The binder covers a surface of UPF0102 protein GXP06_00225, from Alphaproteobacteria, made up of a helix bearing leucines and arginines, the turn that follows it, and a separate loop carrying a tryptophan. It is a helical minibinder of 66 residues and meets the target mainly through its first and third helices.

Target sequence: MSRANLGAKRRAEAAGRRGELLAGLILSLKGFTIIARRFKAPGGEIDLVAKRGRLLIFVEVKARASLNDALEAVGYANQRRVSDAASMFLAHHPRLAHCDMRYDIIAVSGWRWRHITSAWLDDD

Starting binder: MPYYEMLEILEELLETTGNEKALKFFEEQSKKAFAFNEKNPDDEEAVRREFRKRVLAILDMLIKQE

Modelled complex:
């Protein structure tokens, strides 16, 4: 891998970190409370878990150098991996099982974003 | 929803940029938001709207700088 490719990877990682923070801020502006960040389970990971009233959302963040690239990445979201991690999250938080659940994607680039609600349904 | 959570997230975001003008503007907006809360402690909806307004002003400035 060339030195130019390493620089591109570092910028992508920094954008990813800022993108996740920005997504959390956007959710907070919409009245959500952030319950968990980077929840890891066997077979999957959830970037953000957030709650507003009875609504519990599991959020995948797609952060790229441009918004167009971030939106293209939305098509590659792994629904089963997120759904599996969400099930494990709920097993550890049984008091949240009564919530209405939704899977969202937030595409981010720089300070711009697109919040895609109900990006998929649980495929059960 | 805790208003301070929004400001904590925003401060963390701003620190990743090294943008001193944005951090100074953040401090000014934060002071105004907390002053509004002190003067309106019983009106949670108005306080929430004020904090939201200040956070959005900071984001708008950052977007325009890009």

All structures and effects described here are computed, with each predicted complex judged at its interface, and none is measured. Each step changes the binder and compares the result with the reference, the best design up to that point.

## Step 1: V55M/L59E/E66D

V55M/L59E/E66D is predicted to diminish binding sharply. In the starting design, V55 and L59 of the third helix cover target L25, with V55 also touching target L29 and L59 touching target W111. The binder's last residue, E66, hydrogen-bonds to the W111 backbone and pairs with target R112. The variant has no reliable placement on the target. Burying a charge at position 59 is a plausible cause, though the changes are not tested separately.

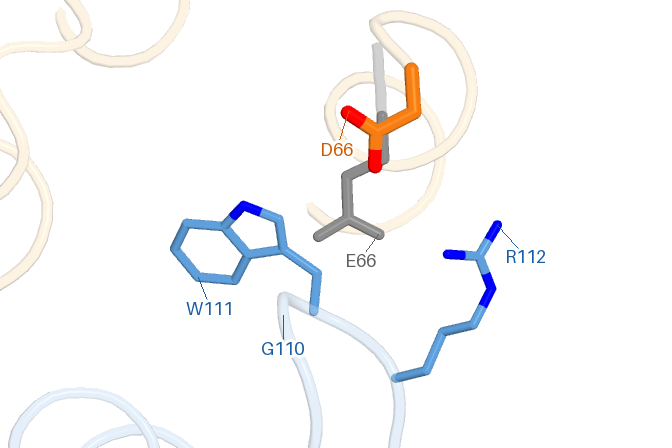
E66D is overlaid on the earlier pose beside target G110, W111 and R112, with the old side chain in gray, the new one in orange and target residues in blue. The close-ups each come from a single predicted structure, whose polar contacts are dashed; the text counts only contacts that most of the models share.

## Step 2: I9L/E44P

I9L/E44P leaves predicted binding about the same. In the first helix, I9 rests against target L25, whereas L9 only grazes L25 and the nearby target residues L21, G24, S28 and R37. Binder position 44 makes no lasting contact as either glutamate or proline. The starting design remains the reference.

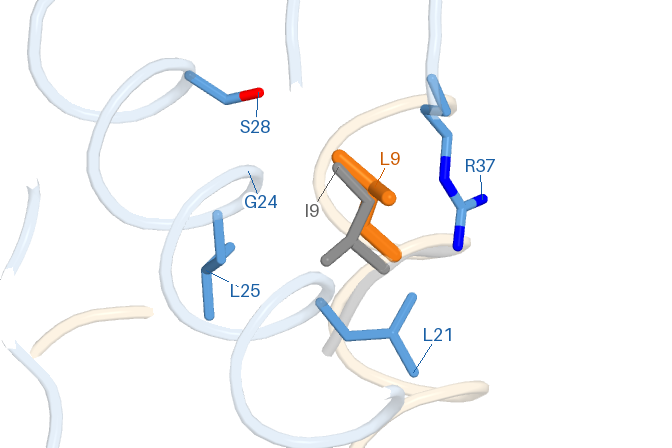
I9L is shown with target L21, G24, L25, S28 and R37.

## Step 3: L13Y/V55F

The calculation strongly disfavors L13Y/V55F. Binder L13 sits among target R18, L21, L22 and W111, while V55 lies against target L25 and L29. With aromatic rings at both positions, no dependable bound arrangement emerges. These sites may lack room for larger side chains, but either change could be responsible.

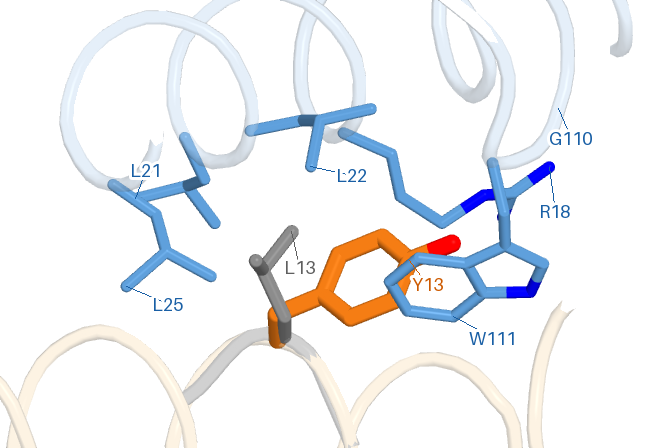
L13Y is overlaid on the earlier pose among target R18, L21, L22, L25 and W111.

## Step 4: L13P/L62F

With L13P/L62F, the modelled interface deteriorates severely. Both original leucines touch target W111, and the variant cannot be placed with confidence. Proline lacks the backbone NH that a helix needs, so P13 probably distorts the first helix as well as giving up leucine's packing. The part played by F62 is unknown.

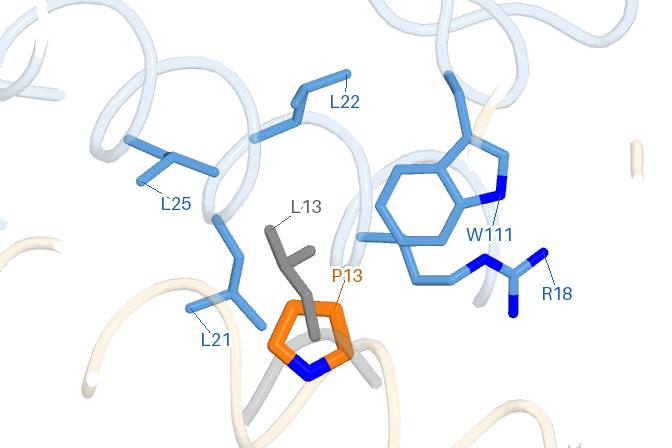
L13P is overlaid on the earlier pose near target R18, L21, L22, L25 and W111.

## Step 5: Y4E/E5S/I9F

Y4E/E5S/I9F is predicted to boost binding. Where I9 reached only target L25, F9 spreads across target L21, G24, L25, I34, R37 and L48. Glycine has no side chain, so G24 likely leaves a hollow in which a flat ring can settle between the target's helix and strands. S5 hydrogen-bonds to the backbone of target I34, which E5 only brushed, and position 4 stays out of contact.

Elsewhere, binder E8 gains a salt bridge with target R37 and binder T16 gains hydrogen bonds to target R18, while E66 loses its contact with target G110 and its bond to the W111 backbone. The improvement belongs to the set as a whole, and all three changes enter the reference.

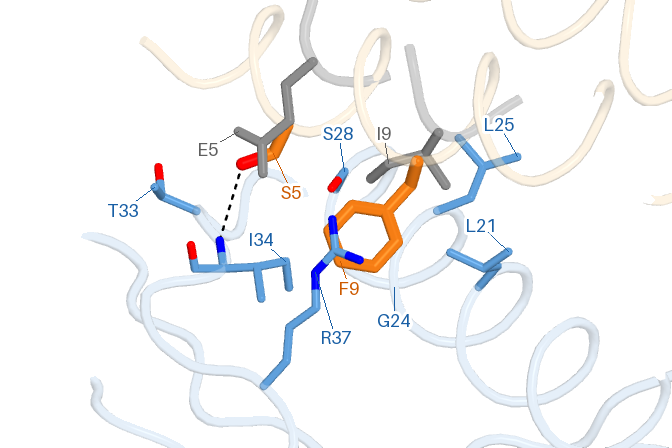
I9F and E5S are shown with target L21, G24, L25, S28, T33, I34 and R37.

## Step 6: F9E

F9E is expected to hurt badly. Of the patch that F9 covers, E9 keeps only target L21, and the binder's salt bridges from E8 to target R37 and from E12 to target R17 disappear. A few new contacts elsewhere do not compensate. This single change shows that position 9 matters, probably because a carboxylate can neither fill nor suit the largely nonpolar hollow.

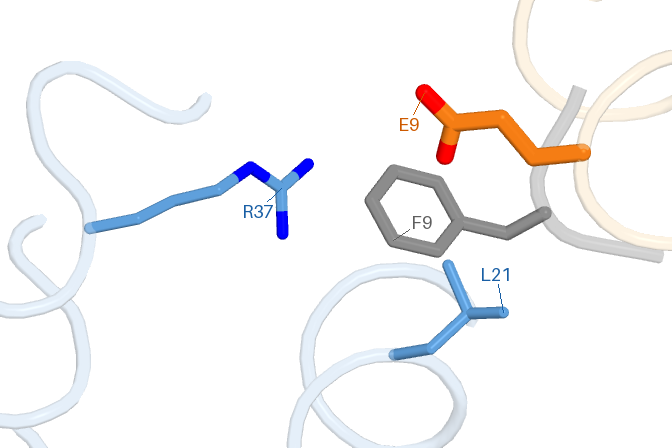
F9E is shown with target L21 and R37, with the previous binder overlaid on the new pose.

## Step 7: E12A

The modelled interface deteriorates with E12A. In the reference, binder E12 forms salt bridges with target R17 and R37 and leans on target L21. Alanine keeps only the L21 contact. Binder E8 also parts from R37, and F9 from target L48, which suggests that the acid at position 12 helps hold this stretch of helix in place.

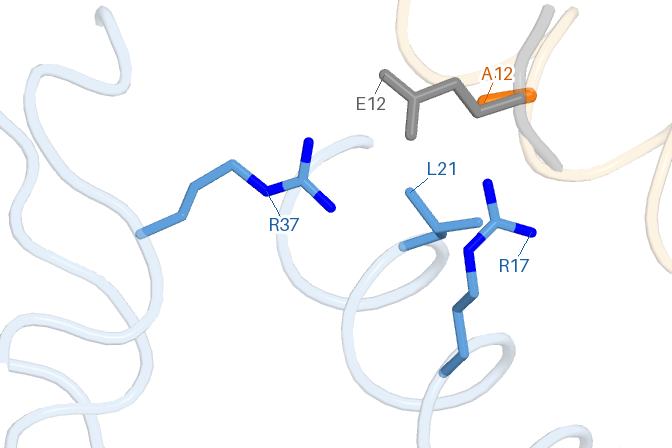
E12A is shown with target R17, L21 and R37.

## Step 8: F9M/E12K

F9M/E12K is disfavored by the calculation. M9 retains only target L25 from the ring's broad footprint, and K12 makes no persistent contact, so the salt bridges to target R17 and R37 are gone, including the one from E8. Methionine is hydrophobic but seems a poor substitute for a rigid ring, and lysine has the wrong charge to pair with arginine. Their shares of the loss cannot be separated.

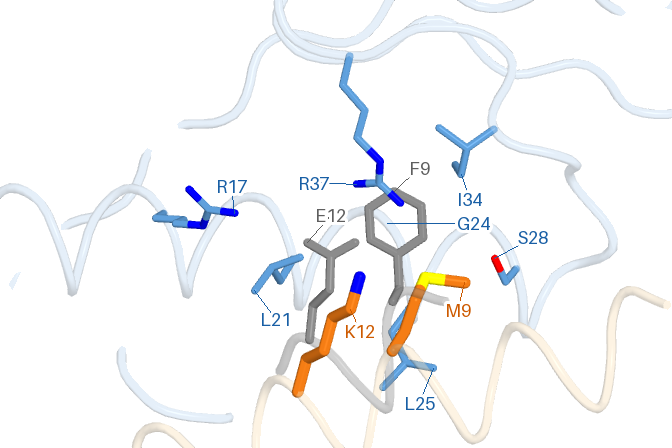
F9M and E12K are shown with target R17, L21, G24, L25, I34 and R37.

## Step 9: E12R/R52K/L62V

E12R/R52K/L62V is predicted to diminish binding. R12 still lies on target L21, but it puts a positive charge near target R37, and the E8 salt bridge is lost again. In the third helix, R52 hydrogen-bonds to the backbone of target L29, whereas K52 makes only glancing contact. V62 keeps leucine's contact with target W111. The result fits a preference for an acid at position 12, although the other changes may contribute.

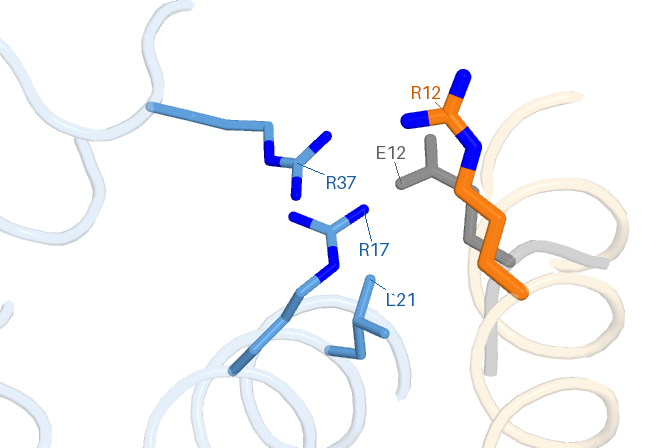
E12R is shown with target R17, L21 and R37.

## Step 10: M6Y/L10P/E12K

M6Y/L10P/E12K is expected to hurt greatly. Binder M6 normally lies against target S28 and L29, L10 against target L25, and E12 between the target arginines. The variant yields no trustworthy complex. A proline in mid-helix is a likely culprit, added to a charge reversal at position 12, and the tyrosine cannot be judged on its own.

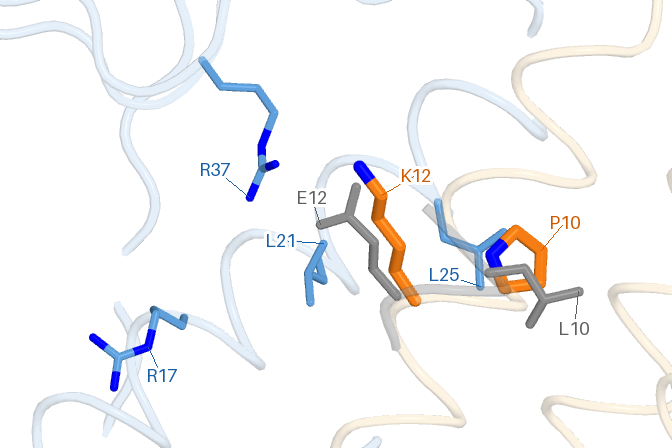
E12K and L10P are shown with target R17, L21, L25 and R37.

## Step 11: F9Y

The calculation weighs heavily against F9Y. The binder shifts on the target, Y9 keeps none of the contacts of F9, and the bonds from E8 to target R37 and from T16 to target R18 break. Tyrosine adds only a hydroxyl, so the inference is that the hollow has no room or no hydrogen-bond partner for that group. An aromatic ring alone is not enough.

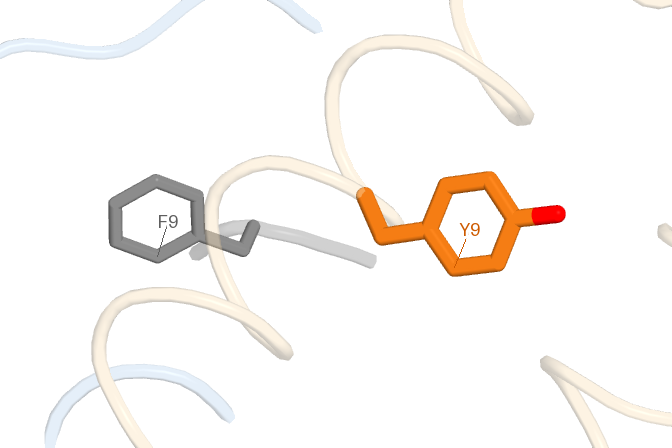
F9Y is shown with the previous binder overlaid on the new pose and no target residue close enough to draw.

## Step 12: M1E/L13M/L59I

M1E/L13M/L59I is predicted to diminish binding markedly. M13 keeps target L21, L22 and W111 but trades R18 for L25, while I59 keeps target L25 and loses W111. At the binder's N-terminus, E1 gives up a faint contact with target T33. The E8 salt bridge also goes, though some contacts appear elsewhere. Side-chain shape may matter around W111, but these modest shifts do not fully explain so large a loss.

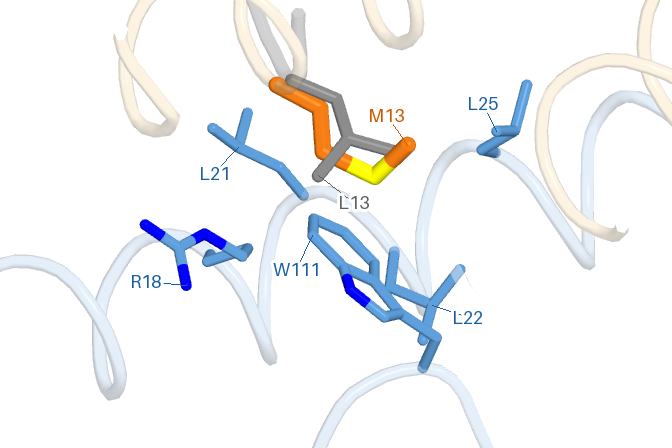
L13M is shown with target R18, L21, L22, L25 and W111.

## Step 13: F9V/T16D/E66L

Under F9V/T16D/E66L, the modelled interface deteriorates drastically. The changes remove the ring over target G24, the threonine that hydrogen-bonds to target R18, and the glutamate that hydrogen-bonds to target W111. No convincing binding position is found. Valine is probably too small to span the hollow, though all three changes may share in the result.

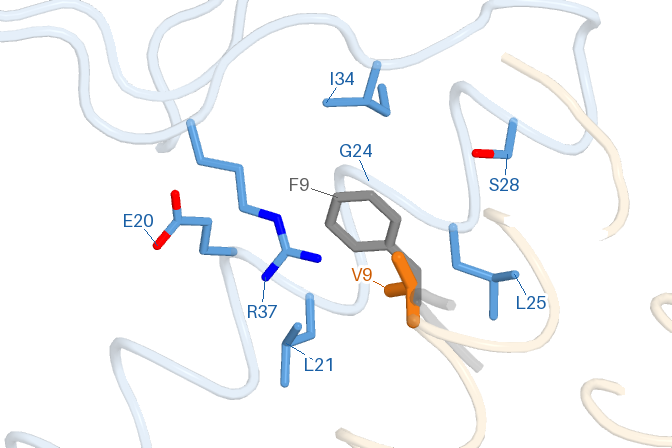
F9V is overlaid on the earlier pose near target L21, G24, L25, I34 and R37.

## Step 14: M1S/R48F/R49M

M1S/R48F/R49M is favored by the calculation. Binder R48 had no stable contact, but F48 lies against target G31 in the turn after the target's helix, and binder P2 now touches G31 too. S1 skims target T33 as M1 did, and position 49 stays off the target. Covering exposed glycine backbone with a ring is a reasonable explanation, though F48 is not tested alone. All three changes are carried forward.

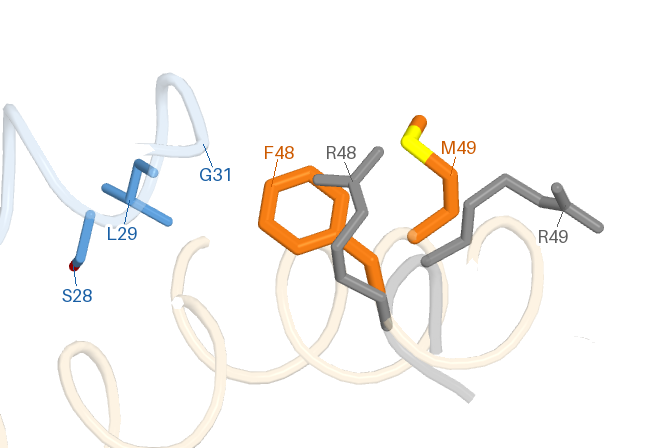
R48F and R49M are shown with target S28, L29 and G31.

## Step 15: F9D/L14I/T16L

F9D/L14I/T16L is strongly disfavored by the calculation. D9 forms a salt bridge with target R37 but abandons the ring's packing, and the links from E8 to R37, S5 to target I34 and P2 to target G31 are lost. L16 touches target R18 without threonine's hydrogen bonds. I14 just brushes target W111, where L14 had no regular contact. The new ion pair appears unable to make up for these losses.

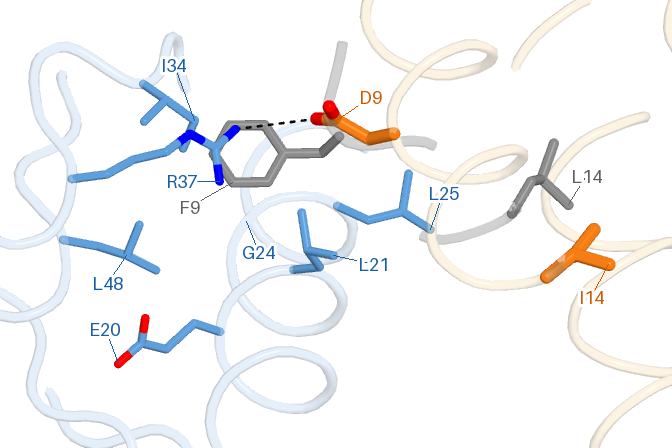
F9D and L14I are shown with target L21, G24, L25, I34, R37 and L48.

## Step 16: R52H/E66S

R52H/E66S is expected to help. In the current reference R52 merely rests on target L29, whereas H52 both rests on it and hydrogen-bonds to its backbone. A compact ring may hold that bond more steadily than a long, flexible side chain, and backbone carbonyls at the end of a helix are often free to accept one. S66 stays against target W111, as E66 did. The pair joins the reference, with neither change tested alone.

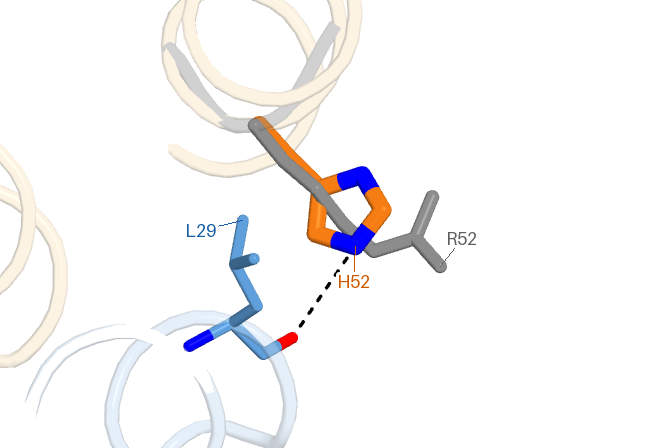
R52H is shown with target L29.

## Step 17: I58V

The modelled interface improves with I58V. Position 58 is in the binder's third helix, and neither isoleucine nor valine makes lasting contact with the target there. The contacts therefore do not explain the gain, which might reflect packing within the binder. V58 is kept.

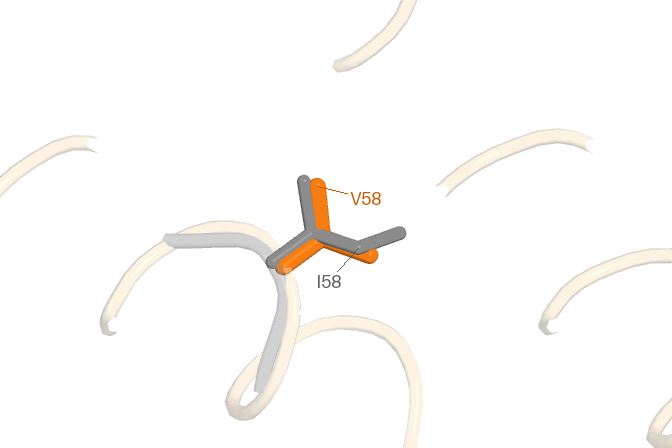
I58V is shown with no target residue close enough to draw.

## Step 18: F9L/V55I/L59M

F9L/V55I/L59M is predicted to diminish binding substantially. I55 still touches target L29 and M59 still touches target L25 and W111, but L9 keeps only target G24 from the phenylalanine's patch. The links from P2 to target G31, S5 to I34 and E8 to R37 also vanish. The losses cluster along the first helix, pointing to F9L without proving it responsible.

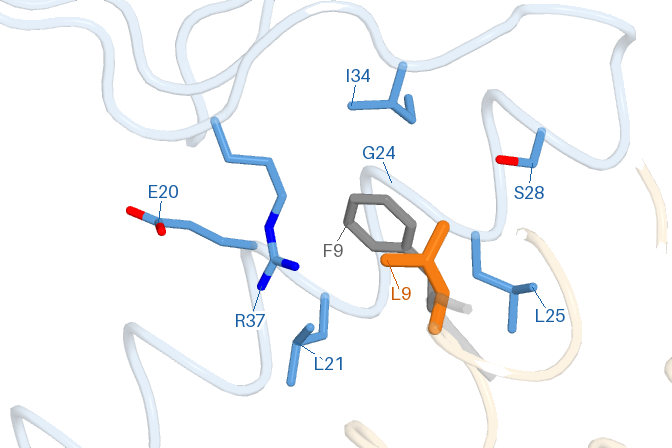
F9L is shown with target L21, G24, L25, I34 and R37.

## The resulting design

The best design is the reference from step 17. It carries M1S/Y4E/E5S/I9F/R48F/R49M/R52H/I58V/E66S, has a confidently modelled interface, and is predicted to bind far better than the starting design.

Final binder: SPYESMLEFLEELLETTGNEKALKFFEEQSKKAFAFNEKNPDDEEAVFMEFHKRVLAVLDMLIKQS

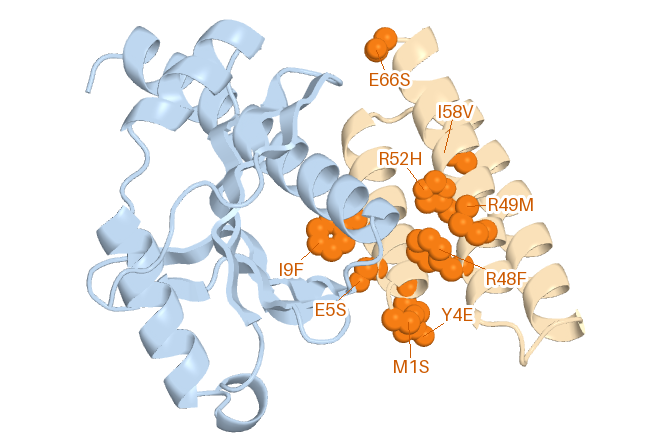
The final complex is shown with the target in pale blue, the binder in pale orange and side chains that differ from the start as orange spheres.

## What this target wants

The predictions favor phenylalanine at binder position 9, lying over target G24 between L21, L25 and I34. Tyrosine and glutamate each do much worse there, and every combination that replaces it with another side chain also loses ground. Beside it, the models favor an acid at position 12 for target R17 and R37, with E8 also pairing with R37. Small hydroxyl side chains flank this region, S5 bonding to the target I34 backbone and T16 to target R18.

The favored designs keep hydrophobic M6, L10, L13, V55 and L59 against the target's helical leucines, and surround target W111 with L13, T17, L59, L62 and I63. At the end of the target's helix, they place F48 on target G31 and H52 at the L29 backbone, each supported only as part of a combined change. Valine is preferred to isoleucine at position 58, away from the interface.

The calculations argue against polar groups at position 9 and against removing or reversing the charge at position 12. On the weaker evidence of combined changes, they also discourage prolines within the first helix, a charge at position 59, and large aromatics at positions 13 and 55.